# Designing a minibinder for a Bdellovibrio outer membrane protein

The surface covered by this binder is a largely hydrophobic patch of helices and loops, edged with charged residues, on an outer membrane beta-barrel domain-containing protein from Bdellovibrio. The 66-residue binder lays its first and third helices across it. All structures and binding effects here are computed, and only experiments could confirm them.

Target sequence: MKKFIVKYSLLVLFLLGSPLAKAQSDIHLSPEIITVSPTFVGAGLNLKVYEYLEFSVAYGNVPVVYYNTIADIISNDDAQRRVINAAFKNNRVLRAALQYNIQGDVGWHIGMTAAQLNAEGSADIDEVLHAATGDDYTLLKDLLIALGRDPSVHMDSELMILGLHAGYTWLLGDHLYVKASMGAVKVMGSKISISTGVPEFDSIYPGHAVISAAEGDLEDNVNESGLSPTLGLTLTWQF

Starting binder: SSEEAYELAKKLIKQLMKMVDSKFRKFLKFLLKIVEEDGGGDFDDEDIEKMVLILMMVIAYRIFFR

Backbone model:
Amino acid sequence: MKKFIVKYSLLVLFLLGSPLAKAQSDIHLSPEIITVSPTFVGAGLNLKVYEYLEFSVAYGNVPVVYYNTIADIISNDDAQRRVINAAFKNNRVLRAALQYNIQGDVGWHIGMTAAQLNAEGSADIDEVLHAATGDDYTLLKDLLIALGRDPSVHMDSELMILGLHAGYTWLLGDHLYVKASMGAVKVMGSKISISTGVPEFDSIYPGHAVISAAEGDLEDNVNESGLSPTLGLTLTWQF
Amino acid sequence: SSEEAYELAKKLIKQLMKMVDSKFRKFLKFLLKIVEEDGGGDFDDEDIEKMVLILMMVIAYRIFFR
Repeated sequence: MKKFIVKYSLLVLFLLGSPLAKAQSDIHLSPEIITVSPTFVGAGLNLKVYEYLEFSVAYGNVPVVYYNTIADIISNDDAQRRVINAAFKNNRVLRAALQYNIQGDVGWHIGMTAAQLNAEGSADIDEVLHAATGDDYTLLKDLLIALGRDPSVHMDSELMILGLHAGYTWLLGDHLYVKASMGAVKVMGSKISISTGVPEFDSIYPGHAVISAAEGDLEDNVNESGLSPTLGLTLTWQF
Repeated sequence: SSEEAYELAKKLIKQLMKMVDSKFRKFLKFLLKIVEEDGGGDFDDEDIEKMVLILMMVIAYRIFFR
């Protein structure tokens, strides 16, 4: 990550200082609102360098509508859907994009994206076990509560996501650029951490083995099947 | 409370006995016999927490080995 950021930062500085800058001296910093189904809704800043190159940094999340819809598509089981929704309850995404405007700032464009998603969620242990096994473990939950222990299973996720897109940009009025795009994103790396309210279970065989296997299976599944088409809409206000 | 936790632990042992194979059921029967013979007054929260850990390990074995 650090070497990648430095490399692209130097590229941006080189482009800003190039002789082409003198012929097309328009530089614009603009606020924007971005939605990309199914991965991101957020707001950020767009830097346009001569009508052809745009750089964007945005912050947001995966809305509940997006991950609820994904959970509904991939699972018929109410218990599994509740666990999935709980796992993404608190998520945040930092997104960067680089865009080349083929015909200038109105018209066709292509681009690439990098994003980091962090999600934190928990579900009660009986819900997780019911989703995993089909069995009722309410007594275990009640017992943990009676002992003053956290009855929840906590899941932390960190995903690194890269993407490519192409689309079209319209200018509405004098200031509003509307961009529609389609593309694909791929999860390039994932780290998933699972814990319970009983740390001894988490650290000792066979509990540690079950948790480690679940973490590994989830990471492998995300890395292998974390490819999604995207549809994006961006509203950029250029002063 | 210790009293509430003790009663819940007994109920959980009985529930798990219905869900596991004969090897684990025999182990859980033995555990339940020990718990019930002590009359509930000798178990403190630390003892019940050890029992919870054991029961969670039984659940983990059931999940891991199917």

Residues numbered up to 66 belong to the binder, and those above 100 to the target. Each design is compared with the working design, the best one so far.

## The first helix and the rim near Asp135

What happens on changing leucine 8 to isoleucine and arginine 62 to histidine? Predicted affinity stays about the same. In the first helix, Ile8 keeps Asp142 and Leu143 and adds Leu139. In the third, His62 gives up the salt bridge to Asp135 and only grazes Tyr137. Neither replacement is kept.

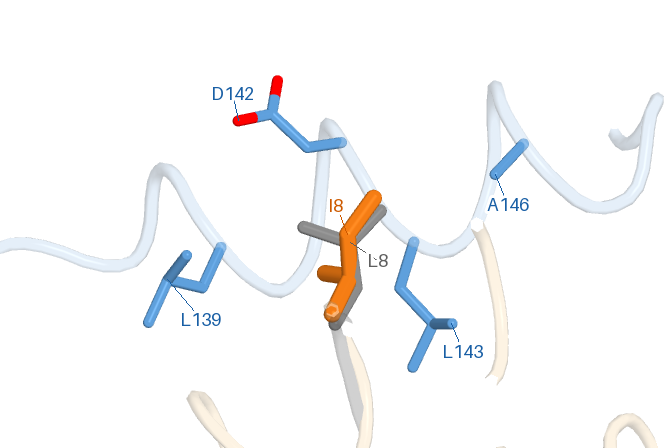
Leucine 8 to isoleucine near Leu139, Asp142, Leu143 and Ala146, with the old side chain gray, the new one orange and target residues blue. In every panel, a dashed line is a polar contact in that particular model; only those that persist from model to model count as bonds in the text.

What about leucine 8 to isoleucine alone? Again, affinity is expected to hold steady. The added Leu139 contact brings no clear gain, so Leu8 stays. The similar result with and without His62 suggests that the Asp135 salt bridge is dispensable.

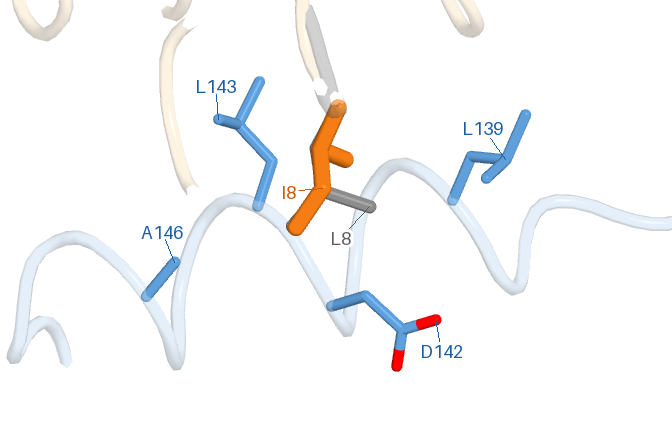
Leucine 8 to isoleucine, beside Leu139, Asp142, Leu143 and Ala146.

How does leucine 8 to lysine compare? It is expected to reduce affinity. Lys8 still meets Asp142 and Leu143 and reaches Ala146, but forms no salt bridge with the aspartate. A charge probably suits this spot beside Leu143 less well than either hydrophobic side chain.

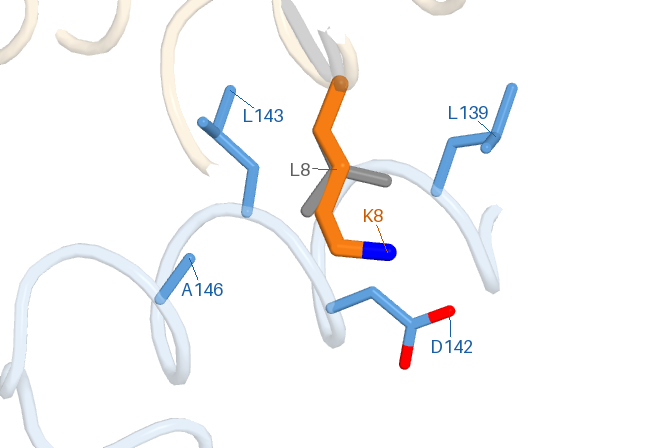
Leucine 8 to lysine, beside Leu139, Asp142, Leu143 and Ala146.

What does leucine 16 to lysine do? A large drop in affinity is predicted, and the binder's placement becomes uncertain. Leu16 only brushes Tyr137, so lost target contact explains little. The leucine may instead support the binder's own hydrophobic core.

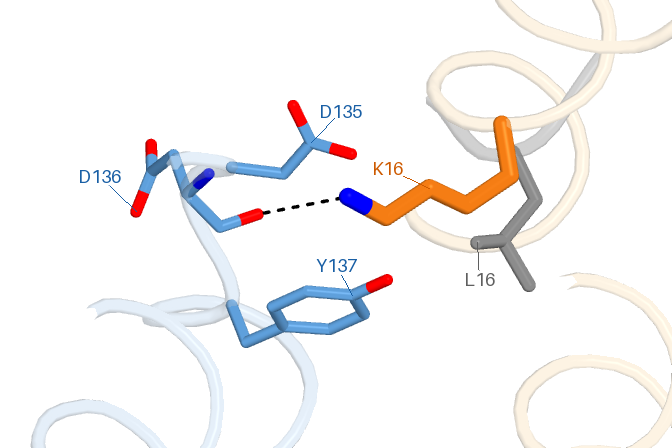
Leucine 16 to lysine, with Asp135, Asp136 and Tyr137.

## The target's leucine-rich helix and the binder's tail

What follows from valine 52 to methionine, in the third helix? This replacement is expected to enhance affinity. Val52 rests on Leu143 and Leu147, while Met52 keeps both and extends to Leu144 and Val198. Its longer, flexible side chain probably fills hydrophobic space that valine cannot reach. Elsewhere, Phe64 picks up Ala209. This becomes the working design.

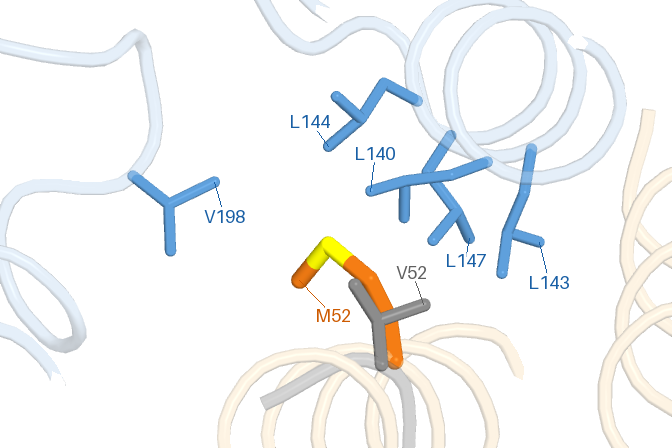
Valine 52 to methionine, among Leu140, Leu143, Leu144, Leu147 and Val198.

Does alanine 5 to threonine matter? Little change in affinity is expected. Thr5, early in the first helix, adds Ala146 to the existing Leu147 contact, while Ala9 loses Leu143. The shifts may offset each other, and Ala5 remains.

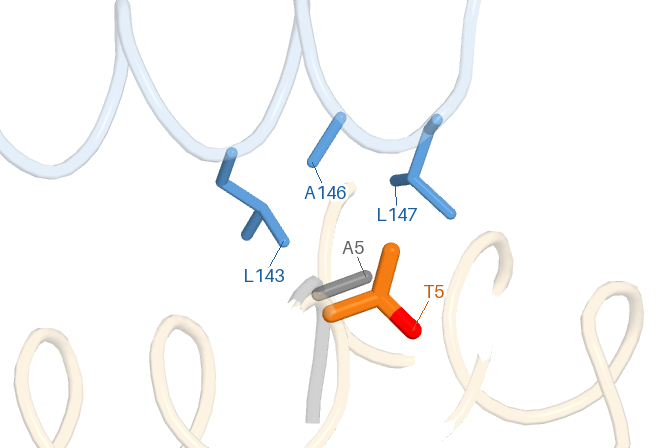
Alanine 5 to threonine, near Leu143, Ala146 and Leu147.

And lysine 11 to arginine? Modelled affinity is essentially unchanged. Both long, positive side chains lie against Leu139, presumably through their hydrocarbon stems. Phe64 slips off Ala209, and the working design keeps its lysine.

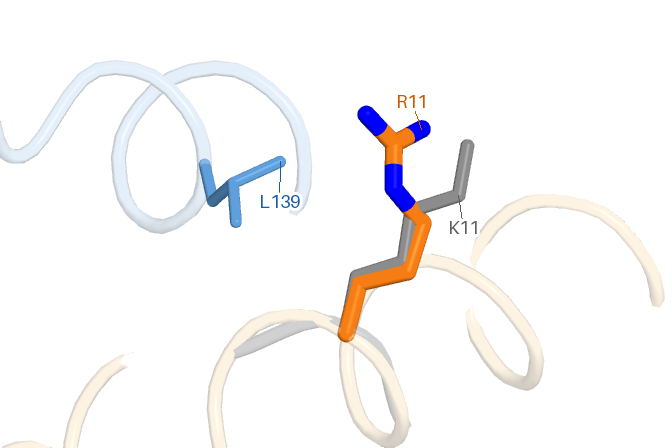
Lysine 11 to arginine, next to Leu139.

What comes of alanine 9 to glutamate? It is expected to reduce affinity sharply, and no reliable bound arrangement emerges. Ala9 sits against Leu143, where a larger, charged side chain would plausibly be both crowded and cut off from water.

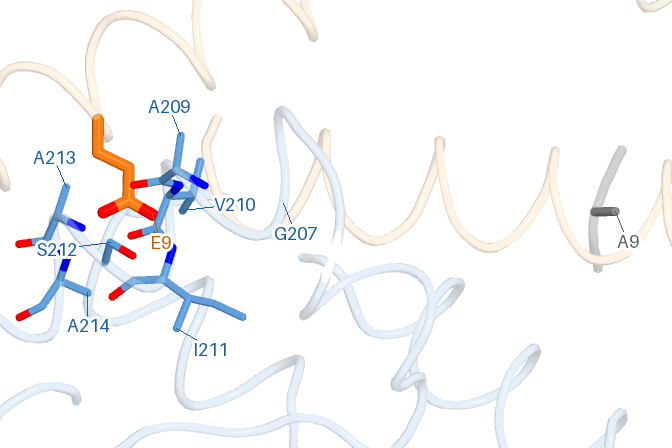
Alanine 9 to glutamate, laid onto the earlier design's pose, with Gly207 and the stretch from Ala209 to Ala214.

What is the effect of arginine 66 to asparagine, at the binder's tail? Predicted affinity hardly moves. Neither side chain holds a lasting target contact in this comparison, although Arg62 gains a hydrogen bond to Tyr137. The replacement is left behind.

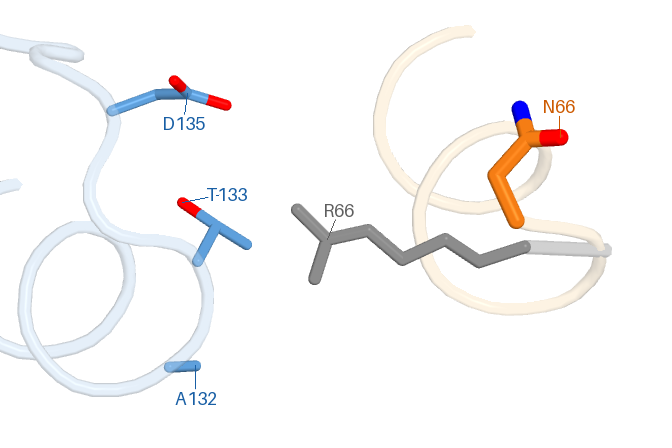
Arginine 66 to asparagine, near Ala132, Thr133 and Asp135.

## The Phe201 region and the flanking contacts

How do leucine 53 to proline and methionine 57 to tyrosine fare together? The pair is expected to reduce affinity greatly. Pro53 keeps Phe201 but trades Glu200 for Val198. Tyr57 keeps Pro206 and gains Val210, losing Phe201 and Ile204. Met56 also leaves Leu140, and Ala60 leaves Phe201 and Pro206. Proline may distort the third helix, but the tyrosine's share cannot be separated.

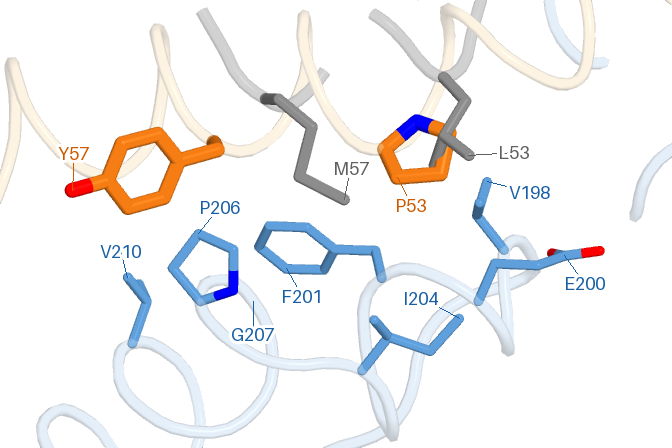
Leucine 53 to proline and methionine 57 to tyrosine, with Val198, Glu200, Phe201, Ile204, Pro206, Gly207 and Val210.

What does leucine 12 to isoleucine bring? Lower affinity is the prediction. Leu12 lies against Leu139 and Leu140, whereas Ile12 exchanges Leu140 for Leu143. Ala9 also loses Leu143, and Gln15 loses Leu139. Branching closer to the backbone seems to unsettle the first helix's fit, even at equal size.

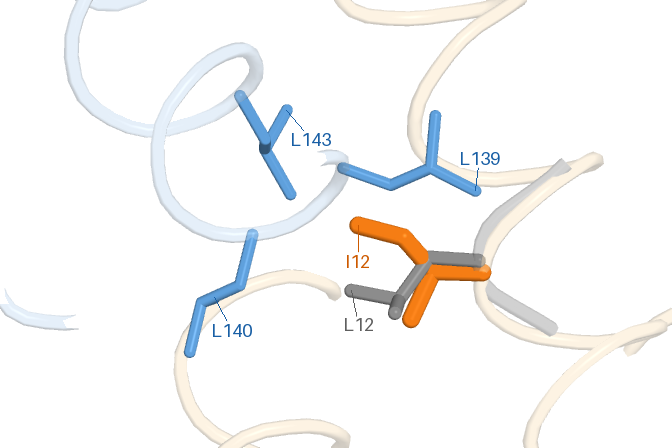
Leucine 12 to isoleucine, facing Leu139, Leu140 and Leu143.

Does glutamate 4 to alanine make a difference? Affinity is expected to remain much as it is. The shorter side chain loses Ala146, while Arg62 gains a hydrogen bond to Tyr137. This edge contact appears to matter little, and Glu4 stays.

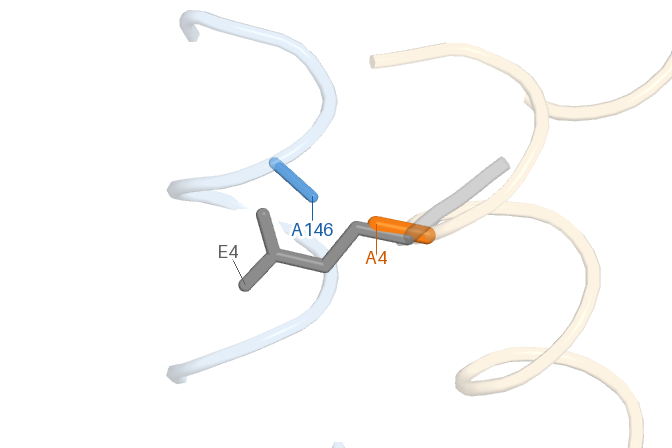
Glutamate 4 to alanine, beside Ala146.

What about tyrosine 61 to asparagine with isoleucine 63 to threonine? No clear shift in affinity is predicted. Asn61 lets go of Tyr205 and Pro206, while Thr63 still touches Thr133. Met57, Ala60 and Phe64 also shed contacts, so the contacts alone do not explain the steady result. These positions late in the third helix seem to tolerate polar residues, but the pair is not adopted.

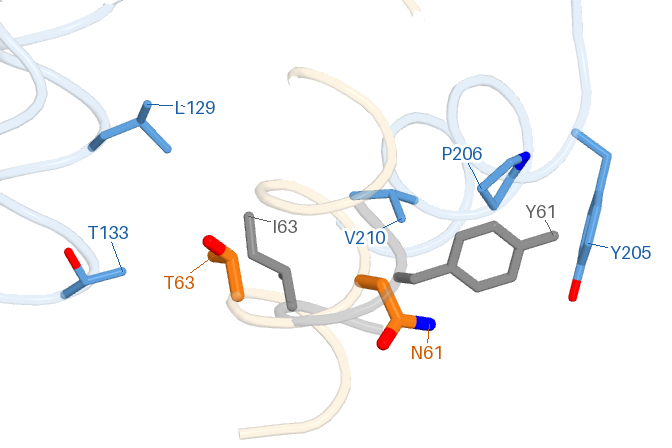
Tyrosine 61 to asparagine and isoleucine 63 to threonine, with Leu129, Thr133, Tyr205, Pro206 and Val210.

## Across both contact helices

What results from lysine 11 to leucine plus aspartate 45 to methionine? Affinity is expected to fall steeply, with no dependable placement of the binder. Lys11 normally lies on Leu139, and Asp45, in the third helix, scarcely meets Leu147. Those contacts do not explain the loss. Making two charged positions hydrophobic may disturb the binder itself, and either could be responsible.

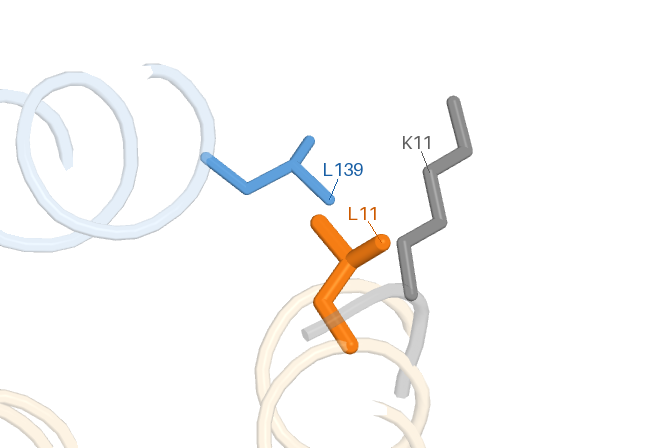
Lysine 11 to leucine, laid onto the earlier design's pose, beside Leu139.

How does the binder respond to isoleucine 48 to valine and methionine 56 to glutamine? Predicted affinity drops heavily, and the binding position is again unclear. Ile48 normally covers Leu147, and Met56 nestles among Leu140, Val198 and Phe201. A polar amide in that hydrophobic site is a plausible cause, though the shorter valine could contribute.

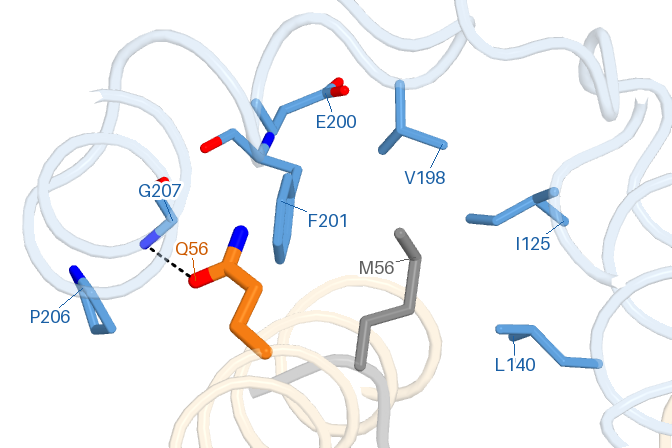
Methionine 56 to glutamine, with Ile125, Leu140, Val198, Glu200, Phe201, Pro206 and Gly207.

What happens with leucine 8 to isoleucine and phenylalanine 64 to methionine? Together they are expected to enhance affinity. Ile8 again adds Leu139, and Ala5 gains Ala146. Met64 keeps Ala209 and Val210 and also reaches Tyr205 and Pro206, perhaps because a flexible chain follows this surface better than a rigid ring. Ile8 alone made little difference in the starting binder, but Met64 is never tested alone, so the gain belongs to the pair. Both enter the working design.

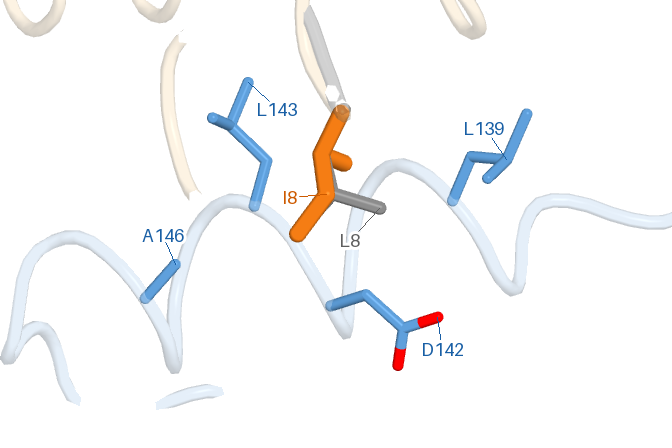
Leucine 8 to isoleucine, shown with Leu139, Asp142, Leu143 and Ala146.

And alanine 9 to tryptophan with methionine 56 to tyrosine? This combination is expected to reduce affinity substantially. Trp9 still meets Leu143, but Tyr56 keeps only Phe201, losing Leu140 and Val198. Ile59 picks up Leu140, while Lys11 and Gln15 come off Leu139 and Ala5 off Ala146. Either bulky ring could be prying the surfaces apart.

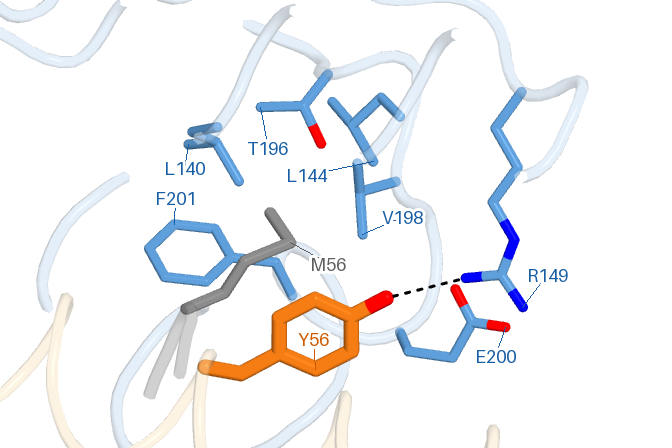
Methionine 56 to tyrosine, with Leu140, Leu144, Arg149, Thr196, Val198, Glu200 and Phe201.

## The whole interface

The best design carries leucine 8 to isoleucine, valine 52 to methionine and phenylalanine 64 to methionine. Its interface is modelled with confidence, and it is expected to bind far more strongly than the starting binder.

Final binder: SSEEAYEIAKKLIKQLMKMVDSKFRKFLKFLLKIVEEDGGGDFDDEDIEKMMLILMMVIAYRIMFR

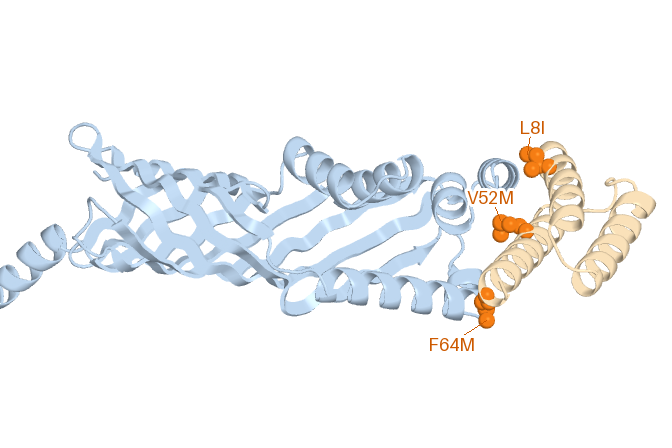
The final complex, with the target pale blue, the binder pale orange and the side chains that differ from the start as orange spheres.

The predictions favor closely fitted hydrophobic side chains over the target's Leu139, Leu140, Leu143, Leu144, Leu147, Val198 and Phe201. In the binder's first helix, that means isoleucine or leucine at 8, a small alanine at 9 and leucine at 12, with Leu16 retained nearby. In the third, methionine at 52 has the clearest support, and Leu53, Met56 and Met57 are best kept, though they are tested only in pairs. Met64, together with Ile8, is favored over the surface from Tyr205 to Val210.

Positions 4, 5, 61, 62, 63 and 66 appear more forgiving, and position 11 accepts lysine or arginine. The predictions argue against lysine at 8 or 16, glutamate at 9 and isoleucine at 12. On the weaker evidence of paired replacements, they also discourage proline within the third helix, bulky rings at 9, 56 or 57, glutamine at 56, and making both 11 and 45 hydrophobic.